Nanobody substitutions against a Planctomycetota FHA domain-containing protein

The target is an FHA domain-containing protein from Planctomycetota.

Target sequence: MADALDLWLRVESDEFAISFPRRFRGLVRLFPADRLIALDQLLLRSGVFVGAARACPLRLESLQTLVPQFVLRVDSKLRWRLMGFGGKVQHNRYELADHAIVLEIGDTITCGPYCLRVVVPPDPQQLLQELVEKTLPDNPGESEFTDSETDFLLNVR

Starting nanobody, numbered sequentially along the chain: EVQLVESGGGLVQAGGFLRLSCELRGSFNEYGTTAWFRQAPGKEREFVAGMFKSPWYAEFVKGRFTISRDNAKSTVYLQMSSLKPEDTAIYFCARANIPFDDDSPSYYDYWGRGTQVTVSS

This is the structural model for those sequences.
């Protein structure tokens, strides 16, 4: 892959109730038959919140809480980073520390019924079918929720 | 959206103490990161200390500075002790709306105007 900073995750758990808001189409890519998730480096530079809330760029729908559980990003030194929000998230079977962890190929992230492994980008010719559409609205009615992405990030008052 | 107001700079003798304050005003979320950077004349901004879930420090700090947070006042502090003339710089408070422990200025979205710290020998 020309963009070595795109993050590819294999879903190794049975659970695959995973989705993303439509506004992130092309930046979050799902390959259900391959059980792969690709996160674009541009999105990772802004941070990918992961949780069950509908506004999370990567939604793990079967989590028991709507509070974001962790964030994935690329840092200024071009490394993949993982940071938890006090949920029960594990890196390589150990609970996360209070600072961001550097992710390597082969590392696992465990959160509720999900296990995600960082993998080498697949050969494009080996990918089966990308899920390119999401049925839920990207921004489910601003009148039904607080303002956009800032309010999703649980604005501090 | 977020405004950062630094205070507490000034002139101090070597070996002295200062406490810098950074008040966050406006709308911000609890997952953000606040950091202190400094810039001496003719040099690039360099990271000093940061705070998201816990503090972290540049290597040159070596326990001399402590970053802390008062959530009730929406204020982040930099307690500086054992000050040296080489600590003389403009100190900037910076904020990003995502949690990370990054020391690059390019990842911070909001910046204060800075407060001058001058350490005389």
């Amino acid at each position: 892959m020309a963009d070595a900073l795109d993050l590819w995750l294999r879903v190794e758990s049975d659970e695959f109730a995973i989705s993303f808001p439509r506004r992130f189409r092309g930046l979050v890519r799902l390959f259900p038959a391959d059980r792969l998730i690709a996160l674009d480096q541009l999105l990772l530079r802004s941070g990918v919140f992961v949780g069950a809330a509908r506004a999370c760029p990567l939604r793990l729908e079967s989590l028991q809480t709507l509070v974001p559980q962790f964030v994935l990003r690329v840092d200024s030194k071009l490394r993949w980073r993982l940071m938890g929000f006090g949920g029960k998230v594990q890196h390589n079977r150990y609970e996360l520390a209070d600072h961001a962890i550097v992710l390597e190929i082969g590392d696992t992230i465990t959160c509720g019924p999900y296990c995600l492994r960082v993998v080498v980008p697949p050969d494009p010719q080996q990918l089966l079918q990308e899920l390119v559409e999401k049925t839920l609205p990207d921004n489910p009615g601003e009148s039904e929720f607080t303002d956009s992405e800032t309010d999703f990030l649980l604005n501090v008052r | 959206e977020v405004q950062l107001v630094e205070s507490g700079g000034g002139l101090v003798q070597a070996g002295g103490f200062l406490r810098l304050s950074c008040e966050l005003r406006g709308s911000f979320n609890e997952y953000g990161t606040t950091a202190w950077f400094r810039q001496a004349p003719g040099k690039e901004r360099e990271f000093v200390a940061g705070m998201f879930k816990s503090p972290w420090y540049a290597e040159f700090v070596k326990g001399r500075f402590t970053i802390s947070r008062d959530n009730a006042k929406s204020t982040v502090y930099l307690q500086m002790s054992s000050l040296k003339p080489e600590d003389t710089a403009i100190y900037f408070c910076a904020r990003a709306n995502i949690p990370f422990d990054d020391d690059s200025p390019s990842y911070y979205d909001y910046w204060g105007r800075g407060t001058q710290v001058t350490v005389s020998s």

All structures and outcomes here are model predictions, and none has been measured.

The first candidate makes the substitutions D101N, D102H and S104A in the binder's CDR3, and ranks worse than the start. Originally D101 forms a salt bridge with target R81, D102 pairs with target R73 and hydrogen-bonds to target S76, and S104 only grazes S76. The variant has no reliable pose. Removing acids that face arginines is a plausible cost, though the substitutions are not separated.

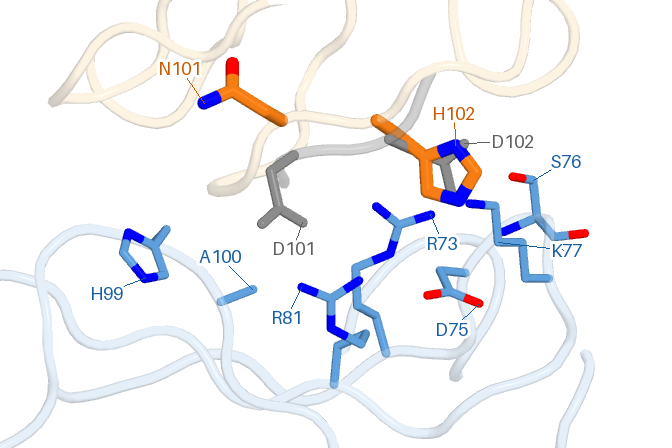
D102H and D101N overlaid on the earlier pose near target R73, S76 and R81, with old side chains gray, new ones orange and target residues blue. Here and below, any dashes link polar atoms that lie close in one sampled model; the text goes by what most predictions agree on, which may be fewer bonds.

With A96D in CDR3, computed binding goes up. The alanine has no steady target contact, whereas the aspartate forms a salt bridge with target R73, the likely source of the gain. Elsewhere, binder F100 picks up target D75 and binder P99 loses target V71. This candidate becomes the current lead.

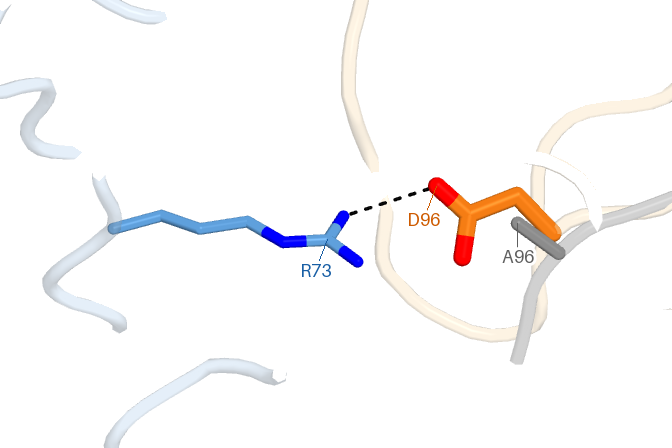
A96D beside target R73.

Adding I98M and S104A, both in CDR3, gives a design superior by the score. I98 rests against target F49 and R73; the longer, unbranched methionine keeps both and also reaches target G47 and V71. Binder position 104 only brushes target S76 either way, so the wider packing is the likelier explanation, although neither substitution is tested alone. Both join the current lead.

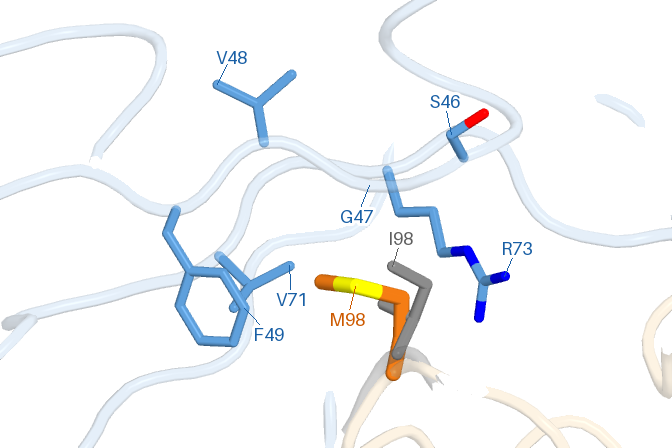
I98M near target G47, F49, V71 and R73, with the old binder overlaid on the new pose.

Y107R, in CDR3, ranks worse than the current lead. The tyrosine lies against target R73, D75 and S76 and hydrogen-bonds to the backbone of V74 and D75. Arginine still touches S76 and bonds to the target backbone at R45 and V74, but brings its positive charge near R73. Repulsion and reduced packing probably both count against it.

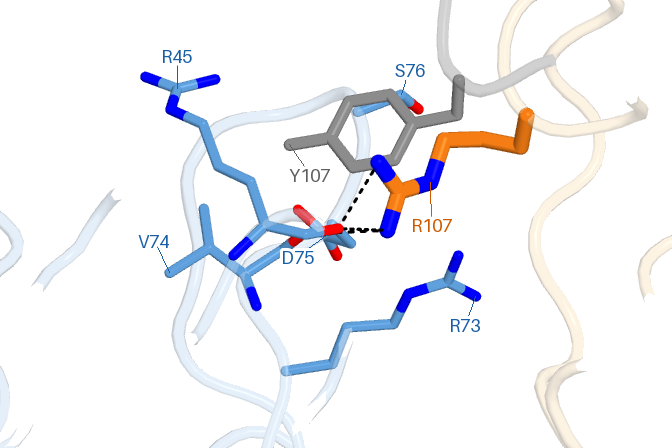
Y107R among target R45, R73, V74, D75 and S76.

When Y31G in CDR1 is paired with D102E in CDR3, computed binding goes down. Y31 contacts target F49, F145 and L153, while glycine, lacking a side chain, scarcely reaches target F85 and F152. E102 keeps the aspartate's hydrogen bonds to target S76, but no longer packs against it or sits near the like charge of target D75. The pose shifts too, so lost aromatic packing is only one possible cause.

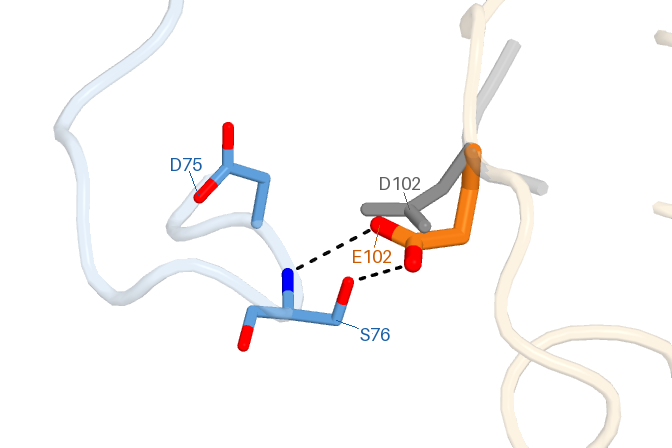
D102E beside target D75 and S76.

The CDR3 substitution D101E alone is inferior by the score. The longer acid gives up the salt bridge with target R81, instead meeting target H99 and hydrogen-bonding to it and to the backbone of target A100. Binder F100 also loses its contact with A100. In this setting, the new bonds apparently do not repay the losses.

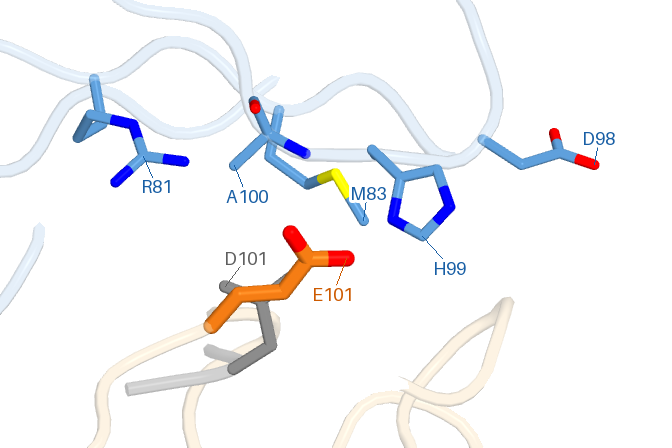
D101E near target R81, H99 and A100.

A candidate combining F28I in CDR1 with F100M and D101E in CDR3 ranks far worse. Binder position 28 has no steady target contact in either form. F100 packs against target R73, R81 and A100, while M100 meets R73 and D75. E101 again trades target R81 for H99 and A100, and binder M98 loses target V71. Losing hold of R81 may contribute, but the blame cannot be apportioned.

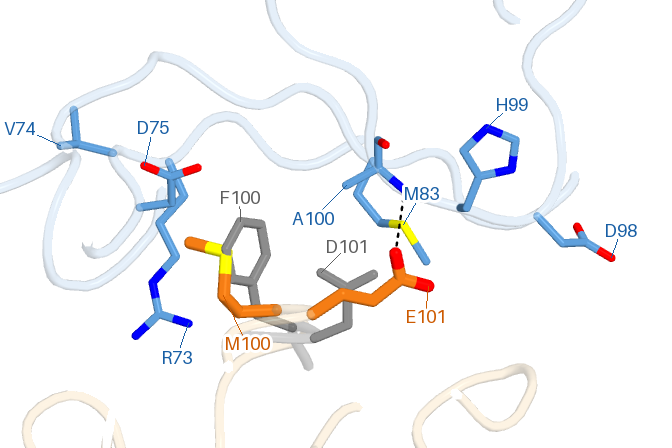
F100M and D101E near target R73, D75, H99 and A100.

Computed binding goes down sharply with K53I in CDR2 and Y107S in CDR3. In the current lead, K53 lies against target F85 and forms a salt bridge with target D98, and Y107 engages the target from R73 to S76. Isoleucine cannot pair with an acid and serine has little of tyrosine's reach, but without a dependable pose these explanations remain inferences.

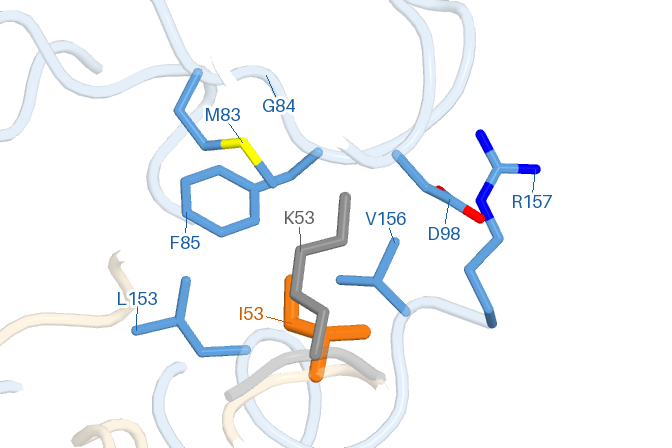
K53I overlaid on the earlier pose near target M83, F85 and D98.

D96A, M98F and A104D, all in CDR3, are together far inferior by the score. They remove the salt bridge to target R73, put a rigid ring where methionine fits among target G47, F49, V71 and R73, and add a charge near target S76. The variant cannot be placed with confidence, and any of these could contribute.

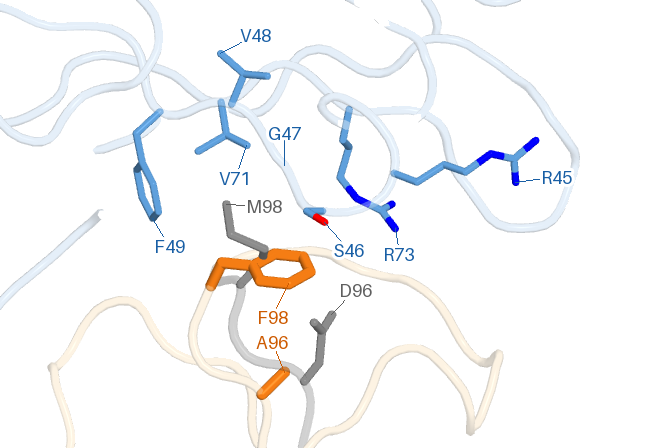
M98F and D96A near target G47, F49, V71 and R73.

On its own, F28I in CDR1 ranks worse. Neither side chain touches the target steadily, yet the pose shifts, bringing binder N29 onto target F152 and binder M98 onto target N155. The contacts do not explain the decline; the phenylalanine may help shape its own loop.

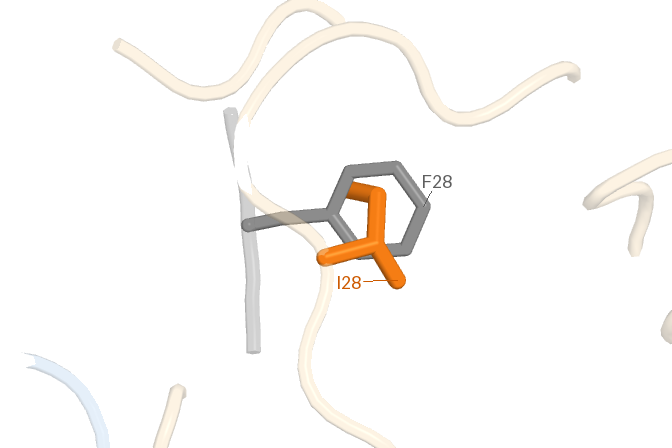
F28I with the old binder overlaid on the new pose and no target residue close enough to draw.

Combining K53L in CDR2 with D96A and M98F in CDR3 sends computed binding far down. The side chains that form salt bridges with target D98 and R73 are both gone, and phenylalanine again replaces the flexible methionine beside target F49 and V71. No trustworthy pose emerges to distinguish lost charge pairing from poor fit.

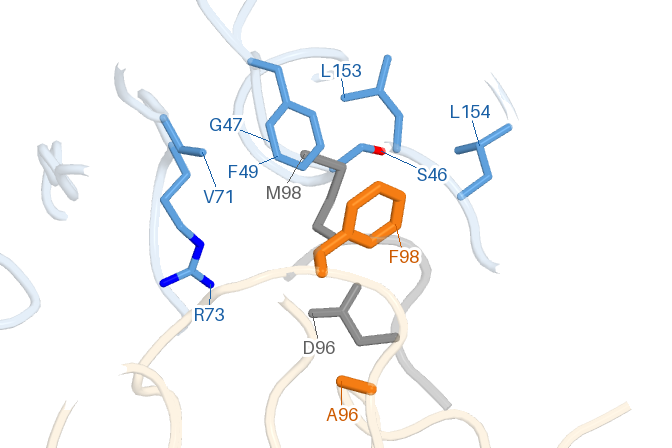
M98F and D96A beside target F49, V71, R73 and L153.

The pair K53S in CDR2 and P99R in CDR3 ranks far worse. Serine lacks the length and charge that K53 offers target F85 and D98, and arginine puts a long, charged chain where proline sits against target F49 and F85. Proline may also brace the loop, though the variant's placement is too uncertain to tell.

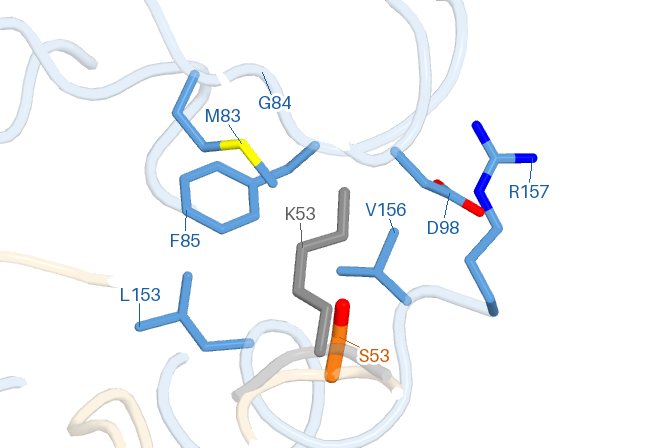
K53S overlaid on the earlier pose beside target F85 and D98.

A candidate combining N29V in CDR1 with F100M and D101E in CDR3 ranks far better. M100 keeps the phenylalanine's contacts with target R73 and R81 and exchanges A100 for the hydrophobic V71 and M83. E101 loses the salt bridge but holds target R81 through a backbone hydrogen bond, while packing against and bonding to target H99 and A100. In CDR2, F52 gains contact with target F85, K53 bonds to that residue's backbone, and S54 meets target D98.

Binder position 29 has no steady target contact before or after. Since the same CDR3 pair ranks far worse alongside F28I, CDR1 may indirectly affect how the other loops settle. All three substitutions enter the current lead as a set.

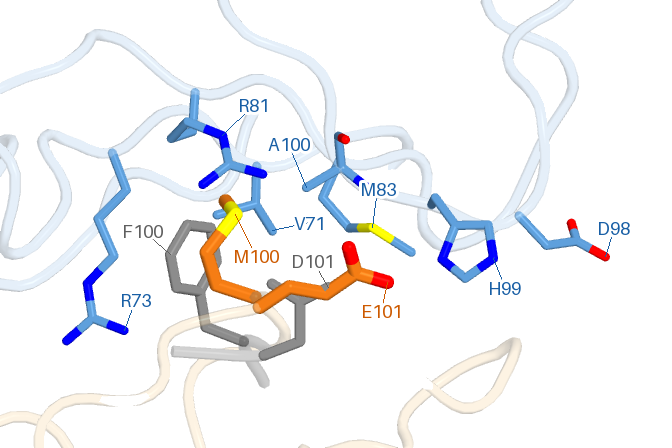
F100M and D101E among target V71, R73, R81, M83, H99 and A100.

With F52M and K53M in CDR2 and M100L in CDR3, the design is far inferior by the score. Both CDR2 positions keep target M83 but lose target F85. The branched L100 retains target R73 and R81 but trades V71 and M83 for D75. Binder P99 loses target F49, binder S54 loses target H99, and binder E101 loses its bond to R81. A new hydrogen bond from S54 to target D98 and contact between binder Y107 and target V74 seem too little to offset the lost hydrophobic packing.

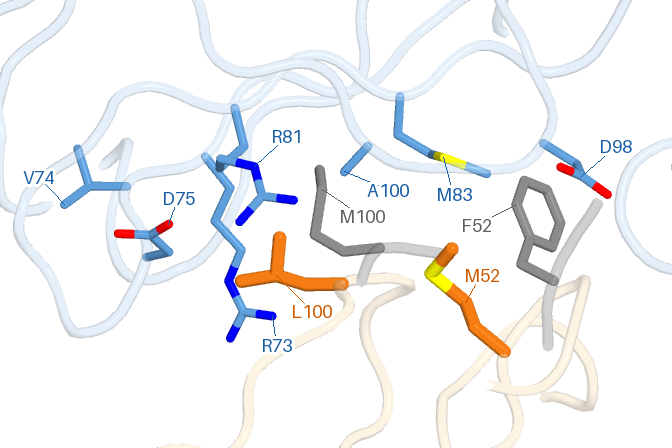
M100L and F52M near target R73, D75, R81 and M83.

Y31D, F52M and Y107T, one in each CDR, bring computed binding down steeply. In the current lead, Y31 rests on target F85 and F152, F52 on target M83 and F85, and Y107 on target R73, D75 and S76. The variant has no reliable pose; stripping these rings together plausibly removes too much packing surface.

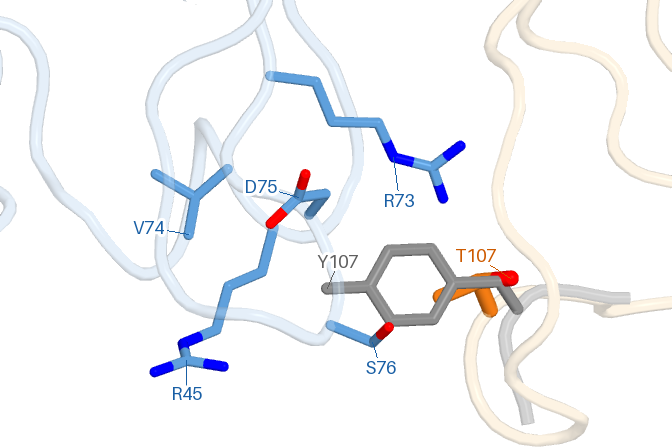
Y107T beside target R73, V74, D75 and S76.

The best design overall carries N29V, A96D, I98M, F100M, D101E and S104A. It ranks far better than the start, and its interface is predicted with confidence.

Final sequence: EVQLVESGGGLVQAGGFLRLSCELRGSFVEYGTTAWFRQAPGKEREFVAGMFKSPWYAEFVKGRFTISRDNAKSTVYLQMSSLKPEDTAIYFCARDNMPMEDDAPSYYDYWGRGTQVTVSS

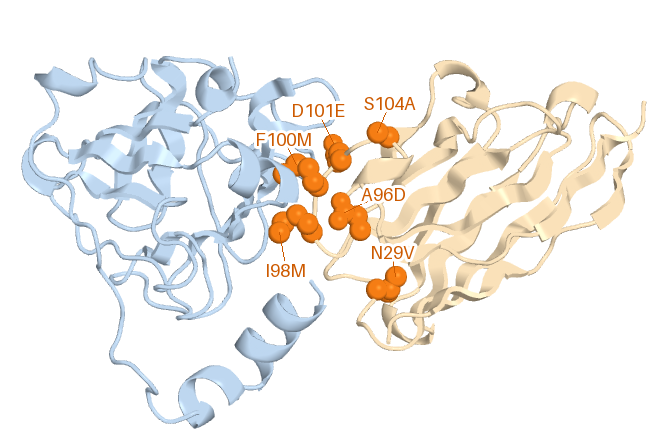
The whole final complex, with the target pale blue, the binder pale orange and side chains that differ from the start as orange spheres.

The predictions favor a binder whose CDR3 combines charge pairing with flexible hydrophobic packing. That means an aspartate at 96 facing target R73, and methionines at 98 and 100 flanking P99 to cover target F49, V71, M83 and F85. Binder D102 and Y107 supply hydrogen bonds around target S76, while E101, reaching target H99 and A100, is favored only in company with V29 and M100. Outside CDR3, the preferred binder keeps aromatic rings at 31 and 52 and a lysine at 53, all gathered around target F85.

The predictions disfavor a positive charge at binder 107, near target R73, and isoleucine at binder 28 despite its lack of steady contact. On the weaker evidence of combined substitutions, they also argue against neutralizing the CDR3 acids, placing phenylalanine at 98, arginine at 99 or leucine at 100, and giving up K53 or the rings at 31, 52 and 107.